Biochemist: The target is a DUF1311 domain-containing protein from Rhizobium.

Target sequence: MRIVILALGIAATISSEAPTAEPDHWQKMYLSCLSADVIVNAHRSCIPPSDLFVAAESECKGSLRLADQEIEMRHALDGAKRLARTEAWRSEVEEYRKRVIAMAVEVQINKRHCP

Starting nanobody sequence: AVQLQASGGGFVQPGGSLRLSCAASGFTANYMYSGWFRQAPGKEREFVSAIHLIGGWTYYADSVKGRFTISRDNSKNTVYLQMNSLRAEDTATYYCARLRLRGYADPESLSSYDVWGQGTQVTVSS

The predicted pose of the binder on its target:
Amino acid sequence: MRIVILALGIAATISSEAPTAEPDHWQKMYLSCLSADVIVNAHRSCIPPSDLFVAAESECKGSLRLADQEIEMRHALDGAKRLARTEAWRSEVEEYRKRVIAMAVEVQINKRHCP
Amino acid sequence: AVQLQASGGGFVQPGGSLRLSCAASGFTANYMYSGWFRQAPGKEREFVSAIHLIGGWTYYADSVKGRFTISRDNSKNTVYLQMNSLRAEDTATYYCARLRLRGYADPESLSSYDVWGQGTQVTVSS
Repeated sequence: MRIVILALGIAATISSEAPTAEPDHWQKMYLSCLSADVIVNAHRSCIPPSDLFVAAESECKGSLRLADQEIEMRHALDGAKRLARTEAWRSEVEEYRKRVIAMAVEVQINKRHCP
Repeated sequence: AVQLQASGGGFVQPGGSLRLSCAASGFTANYMYSGWFRQAPGKEREFVSAIHLIGGWTYYADSVKGRFTISRDNSKNTVYLQMNSLRAEDTATYYCARLRLRGYADPESLSSYDVWGQGTQVTVSS
């Protein structure tokens, strides 16, 4: 990951550390789509946040496909790394989901829309 | 609405360190980025660093990568900017800001930020 483009800015320190599990561009786009869709609809309705998240998954599926392709492309030559990154990505999405649902609950309570 | 209070500025010699804080109060659930910007006299305000408040992802201007670290303490609703290896060109007023949650936003874009704190002065001089 860091090796290809790090020629001049950071080249003085060649890193041998394993890549971090930080999300790539399309992964961040997918997660941002999920949170925006859920929170916008939490402001507008009392639909349970978990149901809002399911709807957001459908709305954001295009970004998910591109995020999956990023993992495949980034680790095309290392199946063990690709599997590990895929598992980390699934865990990251689940942790993100929990945080988004908690925010949506707070929005619905704070706005007094919902019992 | 959120209110932001930036603090932690001061005078420091080149090579020194400072830690800036941006404390948030009020309703904080509707924001996706916390950002730091800086402005030297006669210059435009420029991006320094940002953190995604839900995902924890960090962003840095090229001029500060490797020297500055942004972090968040959720229990205190506070975002920090640890500034190491300070240089004279880091001298500026530092502002924290928050970006409201939306479908897409560029965390480096000044015009995207909705709420701004008061500045805190950082002066790096021998």

Structural biologist: All the structures and binding effects we discuss are computed predictions, not measurements.

Biochemist: With the starting nanobody as the template, what does W57->D do?

Structural biologist: Predicted affinity decreases sharply, so the template stays. In CDR2, W57 rests against the target's P23, K28, L31 and Y96. With aspartate, the binder cannot be placed reliably. A small, charged side chain probably cannot replace that broad aromatic surface.

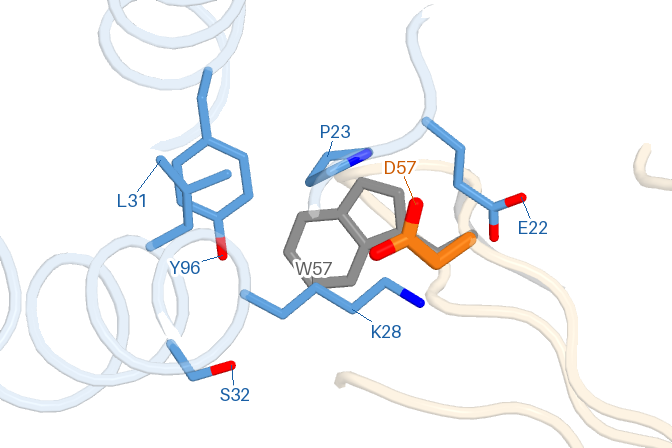
W57->D overlaid on the template's pose, with the old side chain gray, the new one orange, and target residues including P23, K28, L31 and Y96 blue. In every panel, a dashed line is a polar contact in that particular model; the discussion ignores those that don't recur across predictions.

Biochemist: What about M32->Q in CDR1?

Structural biologist: The predicted effect is strongly positive, and this design becomes the template. Methionine has no stable contact, while glutamine grazes the target's S32, and the binder's I54 gains packing against target R99. A polar amide may suit the serine better, but these contacts hardly explain so large a gain.

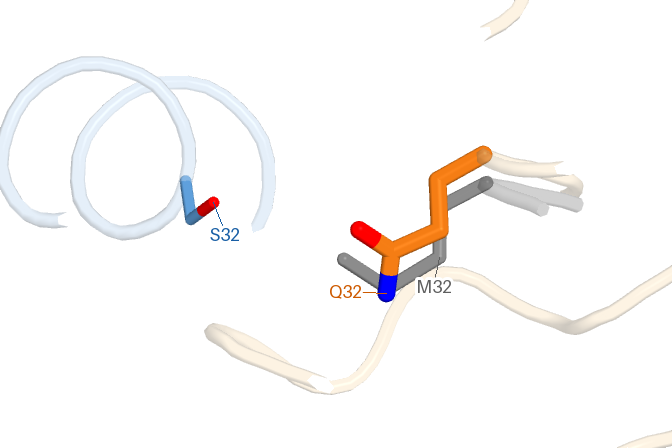
M32->Q beside target S32.

Biochemist: And G103->R in CDR3?

Structural biologist: The modelled interface improves, and the swap is carried forward. Glycine only skims target S32 and A36. Arginine reaches target C33 and E59 and forms salt bridges with D37 and E59, so it appears to complement an acidic patch. The pose also shifts: the binder's F27 trades target E106 and V107 for H43, and its N30 and Q32 gain hydrogen bonds to target H43 and S32, respectively.

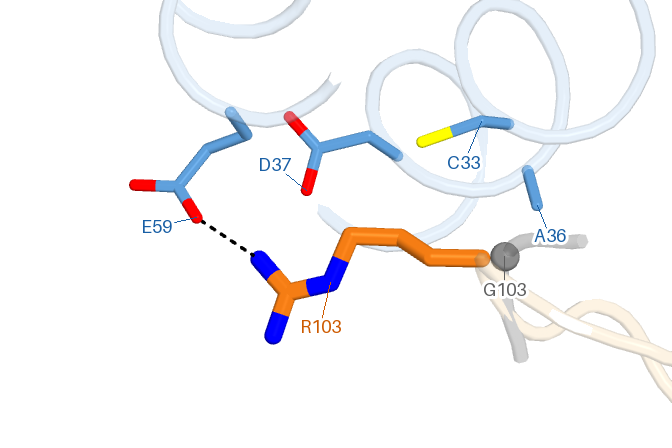
G103->R with target C33, A36, D37 and E59, the earlier binder overlaid on the variant's pose.

Biochemist: How does Y33->D/Y104->W fare?

Structural biologist: The pair is predicted to weaken binding. In CDR1, aspartate loses the tyrosine's light touch on target S32. In CDR3, tryptophan keeps target M29 and C33 and adds S63. Elsewhere, the binder's Q32 loses its hydrogen bond, its H52 gains one, and F27 changes partners. Neither swap can be blamed alone.

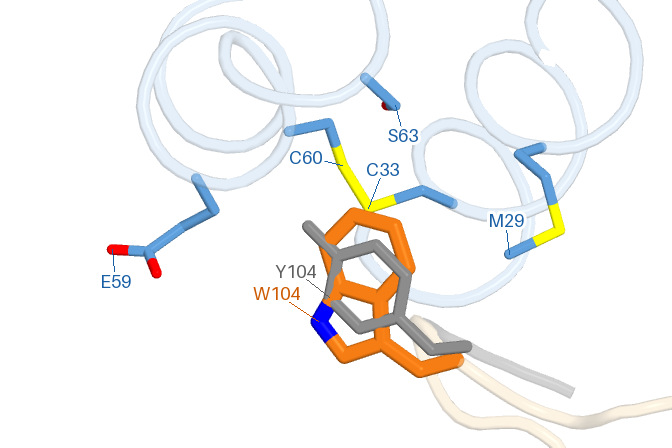
Y104->W with target M29, C33 and S63.

Biochemist: What happens with R103->K?

Structural biologist: Predicted affinity decreases. Lysine keeps both salt bridges but lies against target C33, A36 and D37 instead of C33 and E59, and the binder's Q32 and Y59 lose contacts. Positive charge alone seems insufficient; arginine's longer reach and flat guanidinium group may fit better.

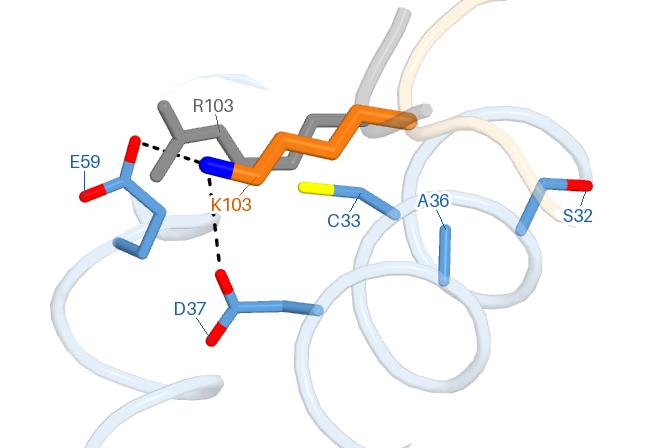
R103->K with target C33, A36, D37 and E59.

Biochemist: And R103->S?

Structural biologist: The modelled interface deteriorates markedly. Serine only brushes target S32, C33 and A36, and the salt bridges to D37 and E59 disappear. Being short and neutral, it presumably offers the acidic patch little.

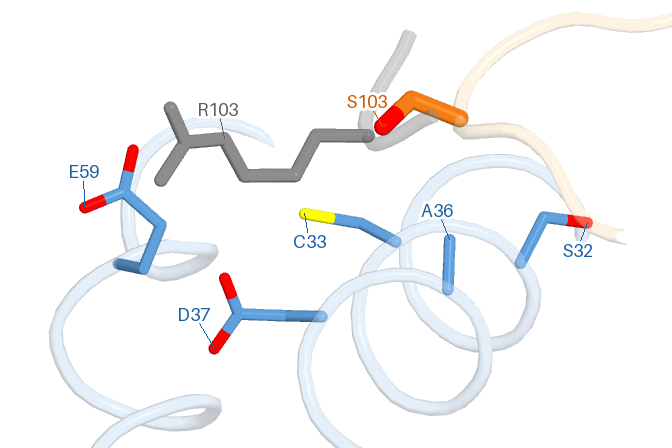
R103->S with target S32, C33, A36, D37 and E59.

Biochemist: What does H52->T/R103->F do?

Structural biologist: Its predicted effect is strongly negative. In the template, CDR2's H52 lightly touches target S32, S35 and Y96, while R103 pairs with the acidic patch. This design has no dependable pose to compare. Phenylalanine cannot form salt bridges, which is a plausible cause, though the threonine may contribute.

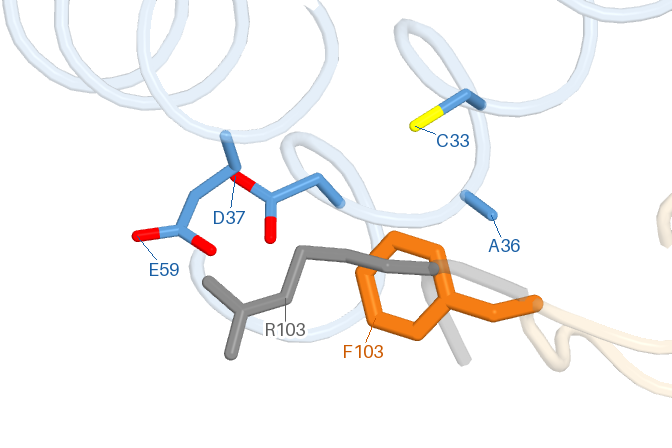
R103->F with target C33, A36, D37 and E59.

Biochemist: How about Y104->T?

Structural biologist: Predicted affinity is essentially unchanged, and the template keeps tyrosine. Its ring lies against target M29 and C33, whereas threonine makes no lasting contact, suggesting that this packing contributes little.

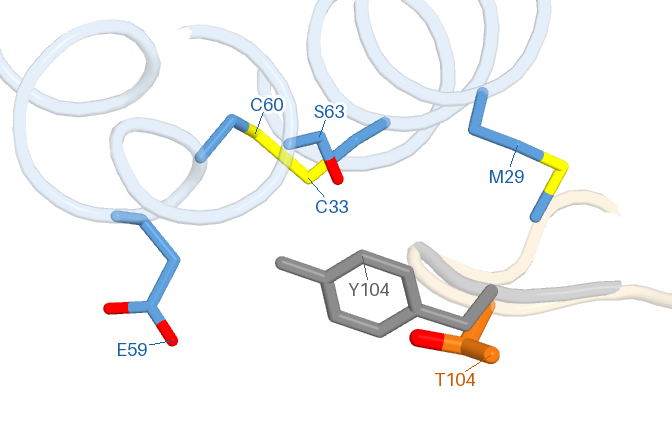
Y104->T with target residues including M29 and C33.

Biochemist: And Y104->H/A105->W?

Structural biologist: This design is predicted to weaken binding greatly. Histidine gives up the tyrosine's contacts. Alanine only grazes target M29, while tryptophan presses against target S32, and the binder's Q32 loses its hydrogen bond there. Since position 104 tolerates threonine, bulk at 105 is a suspect, but no design isolates it.

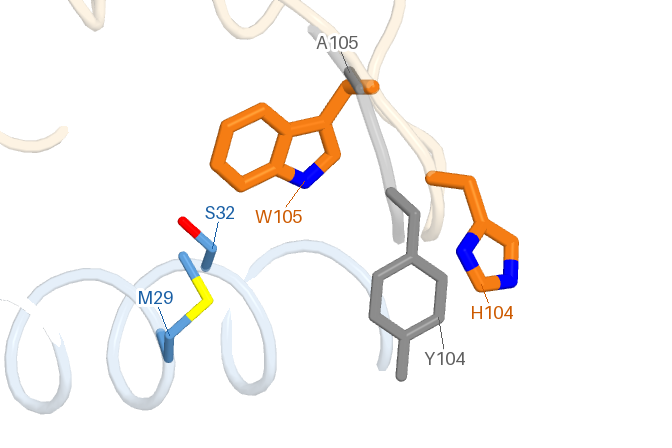
Y104->H/A105->W with target M29 and S32, the earlier binder overlaid on the variant's pose.

Biochemist: What about F27->Y/N30->L in CDR1?

Structural biologist: Predicted affinity increases, and both swaps enter the template. Tyrosine keeps phenylalanine's packing against target H43 and K111 and adds a hydrogen bond to H43. Leucine replaces asparagine's hydrogen bond to that histidine with packing. An imidazole ring can use both polar and nonpolar partners, which may explain the gain, though the credit belongs to the pair.

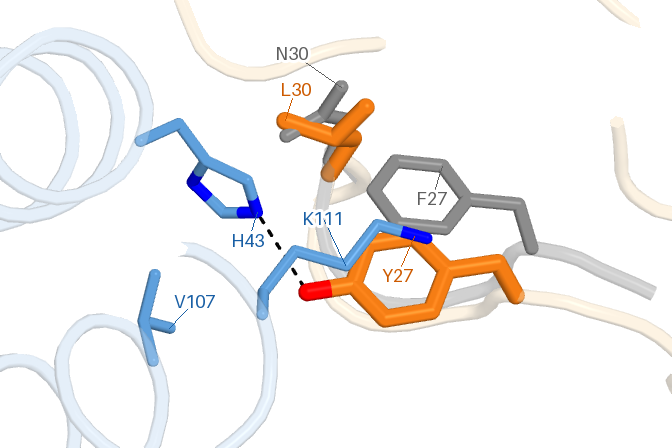
F27->Y/N30->L with target H43, V107 and K111.

Biochemist: How does L101->P fare?

Structural biologist: The predicted effect is negative. This CDR3 leucine covers A36, I39 and V40, a hydrophobic patch on a target helix. Proline misses V40, and the binder's Y27 loses its hold on target H43. Shorter reach and a more constrained backbone could both matter.

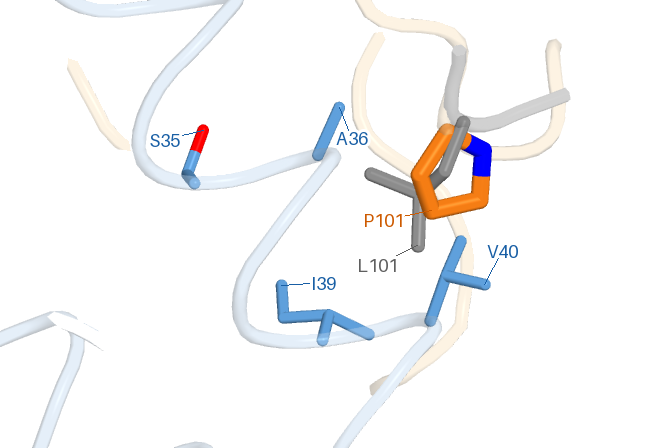
L101->P with target S35, A36, I39 and V40.

Biochemist: What happens with Y104->R?

Structural biologist: The predicted effect is neutral, so the template stands. Tyrosine here contacts target C33, while arginine finds no consistent partner; the binder's R103 adds packing against target D37. Again, the side chain at 104 seems to matter little.

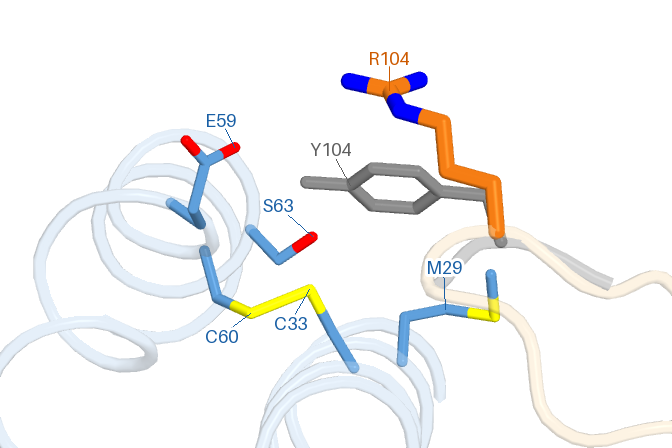
Y104->R with target M29, C33 and E59.

Biochemist: And Y59->R in CDR2?

Structural biologist: That swap is predicted to weaken binding. Tyrosine lies along the target's K28, whereas arginine brings a positive charge close to that lysine, probably replacing useful packing with repulsion.

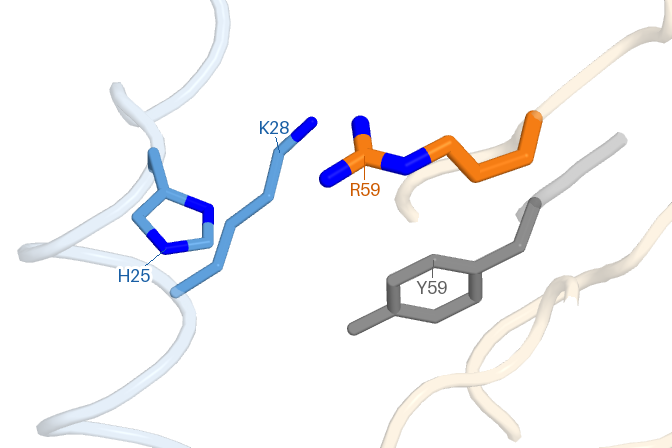
Y59->R with target H25 and K28.

Biochemist: What does H52->F/R103->E do?

Structural biologist: The modelled interface deteriorates severely. Phenylalanine touches target S32 but lacks the hydrogen bond histidine makes there in this template. Glutamate still meets target C33, but puts a negative charge beside D37 and E59 in place of the salt bridges. The binder's T58 also loses its hydrogen bonds to target E22. Repulsion fits the other results at 103, although the two swaps are not separated.

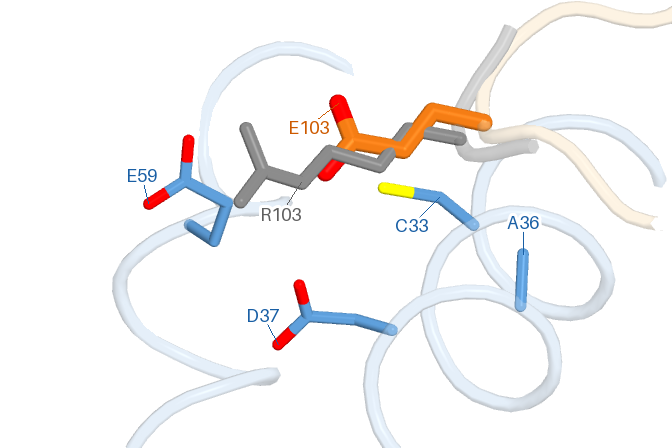
R103->E with target C33, A36, D37 and E59.

Biochemist: How about L30->S?

Structural biologist: Predicted affinity holds about steady, and leucine stays. Serine makes only glancing contact with target H43, where leucine sits against it. That packing seems dispensable, hinting that Y27 matters more in the earlier CDR1 pair.

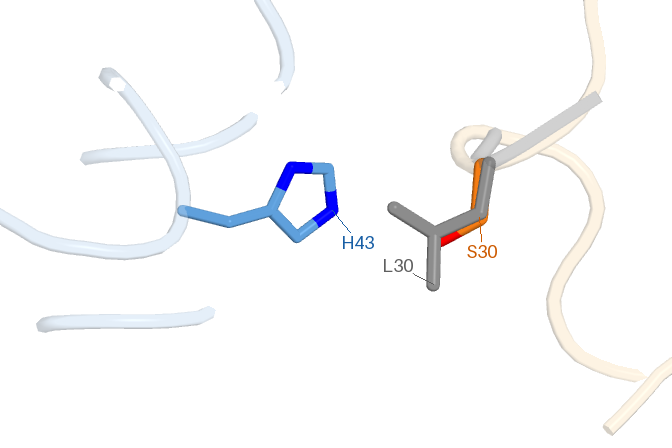
L30->S beside target H43.

Biochemist: And I54->D/W57->Y in CDR2?

Structural biologist: Predicted affinity decreases steeply. Aspartate keeps target M103 but loses isoleucine's packing against Y96 and the backbone hydrogen bond with R99. Tyrosine retains target P23, K28 and L31 and hydrogen-bonds to the backbone of S32, but lets go of E22 and Y96. Both swaps thus withdraw from target Y96, which may explain their joint cost.

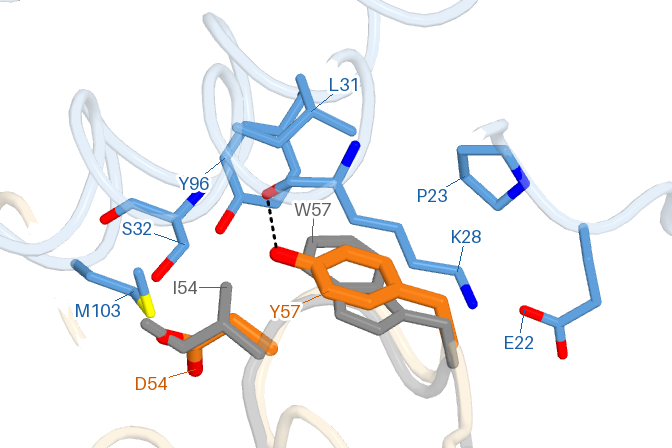
I54->D/W57->Y with target P23, K28, L31, S32, Y96 and M103.

Biochemist: What about I54->L?

Structural biologist: The modelled interface is about as good as before, and the template keeps isoleucine. Leucine preserves the contact with target Y96 and the backbone hydrogen bond with R99, while exchanging M103 for V100. The binder's R72 also comes near the like-charged R99. Either branched hydrophobic residue seems to serve.

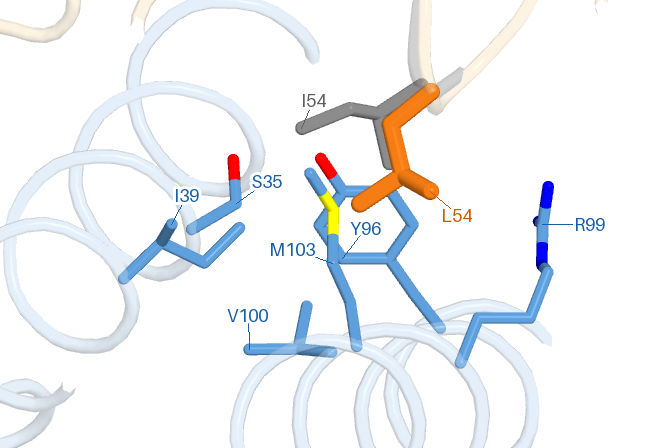
I54->L with target Y96, R99, V100 and M103.

Biochemist: Which design ranks highest overall?

Structural biologist: The one carrying F27->Y/N30->L/M32->Q/G103->R. Together these swaps are predicted to strengthen binding greatly over the start, and the interface is modelled with confidence.

Its sequence: AVQLQASGGGFVQPGGSLRLSCAASGYTALYQYSGWFRQAPGKEREFVSAIHLIGGWTYYADSVKGRFTISRDNSKNTVYLQMNSLRAEDTATYYCARLRLRRYADPESLSSYDVWGQGTQVTVSS

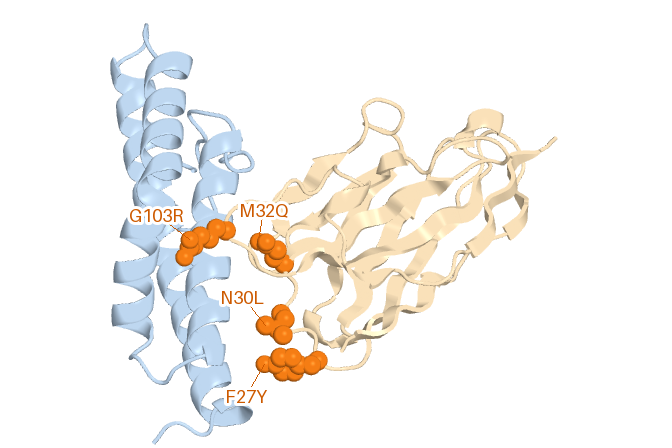
The whole final complex, with the target pale blue, the binder pale orange, and side chains that differ from the start as orange spheres.

Biochemist: So what does this target want from a binder?

Structural biologist: In CDR3, the predictions favor arginine at 103 facing the target's acidic D37 and E59, and leucine at 101 over its hydrophobic A36, I39 and V40. In CDR2, they favor tryptophan at 57 and isoleucine or leucine at 54 around target Y96, with tyrosine at 59 against target K28. The binder's H52 and T58 add hydrogen bonds to target S32 and E22, though neither is varied alone. In CDR1, they favor glutamine over methionine at 32, and probably tyrosine at 27 beside target H43. Binder positions 30 and 104 allow some variety.

They disfavor putting like charges together, replacing the arginine at 103 even with lysine, introducing aspartate into CDR2's hydrophobic contacts, proline at 101 and, less certainly, bulk at 105.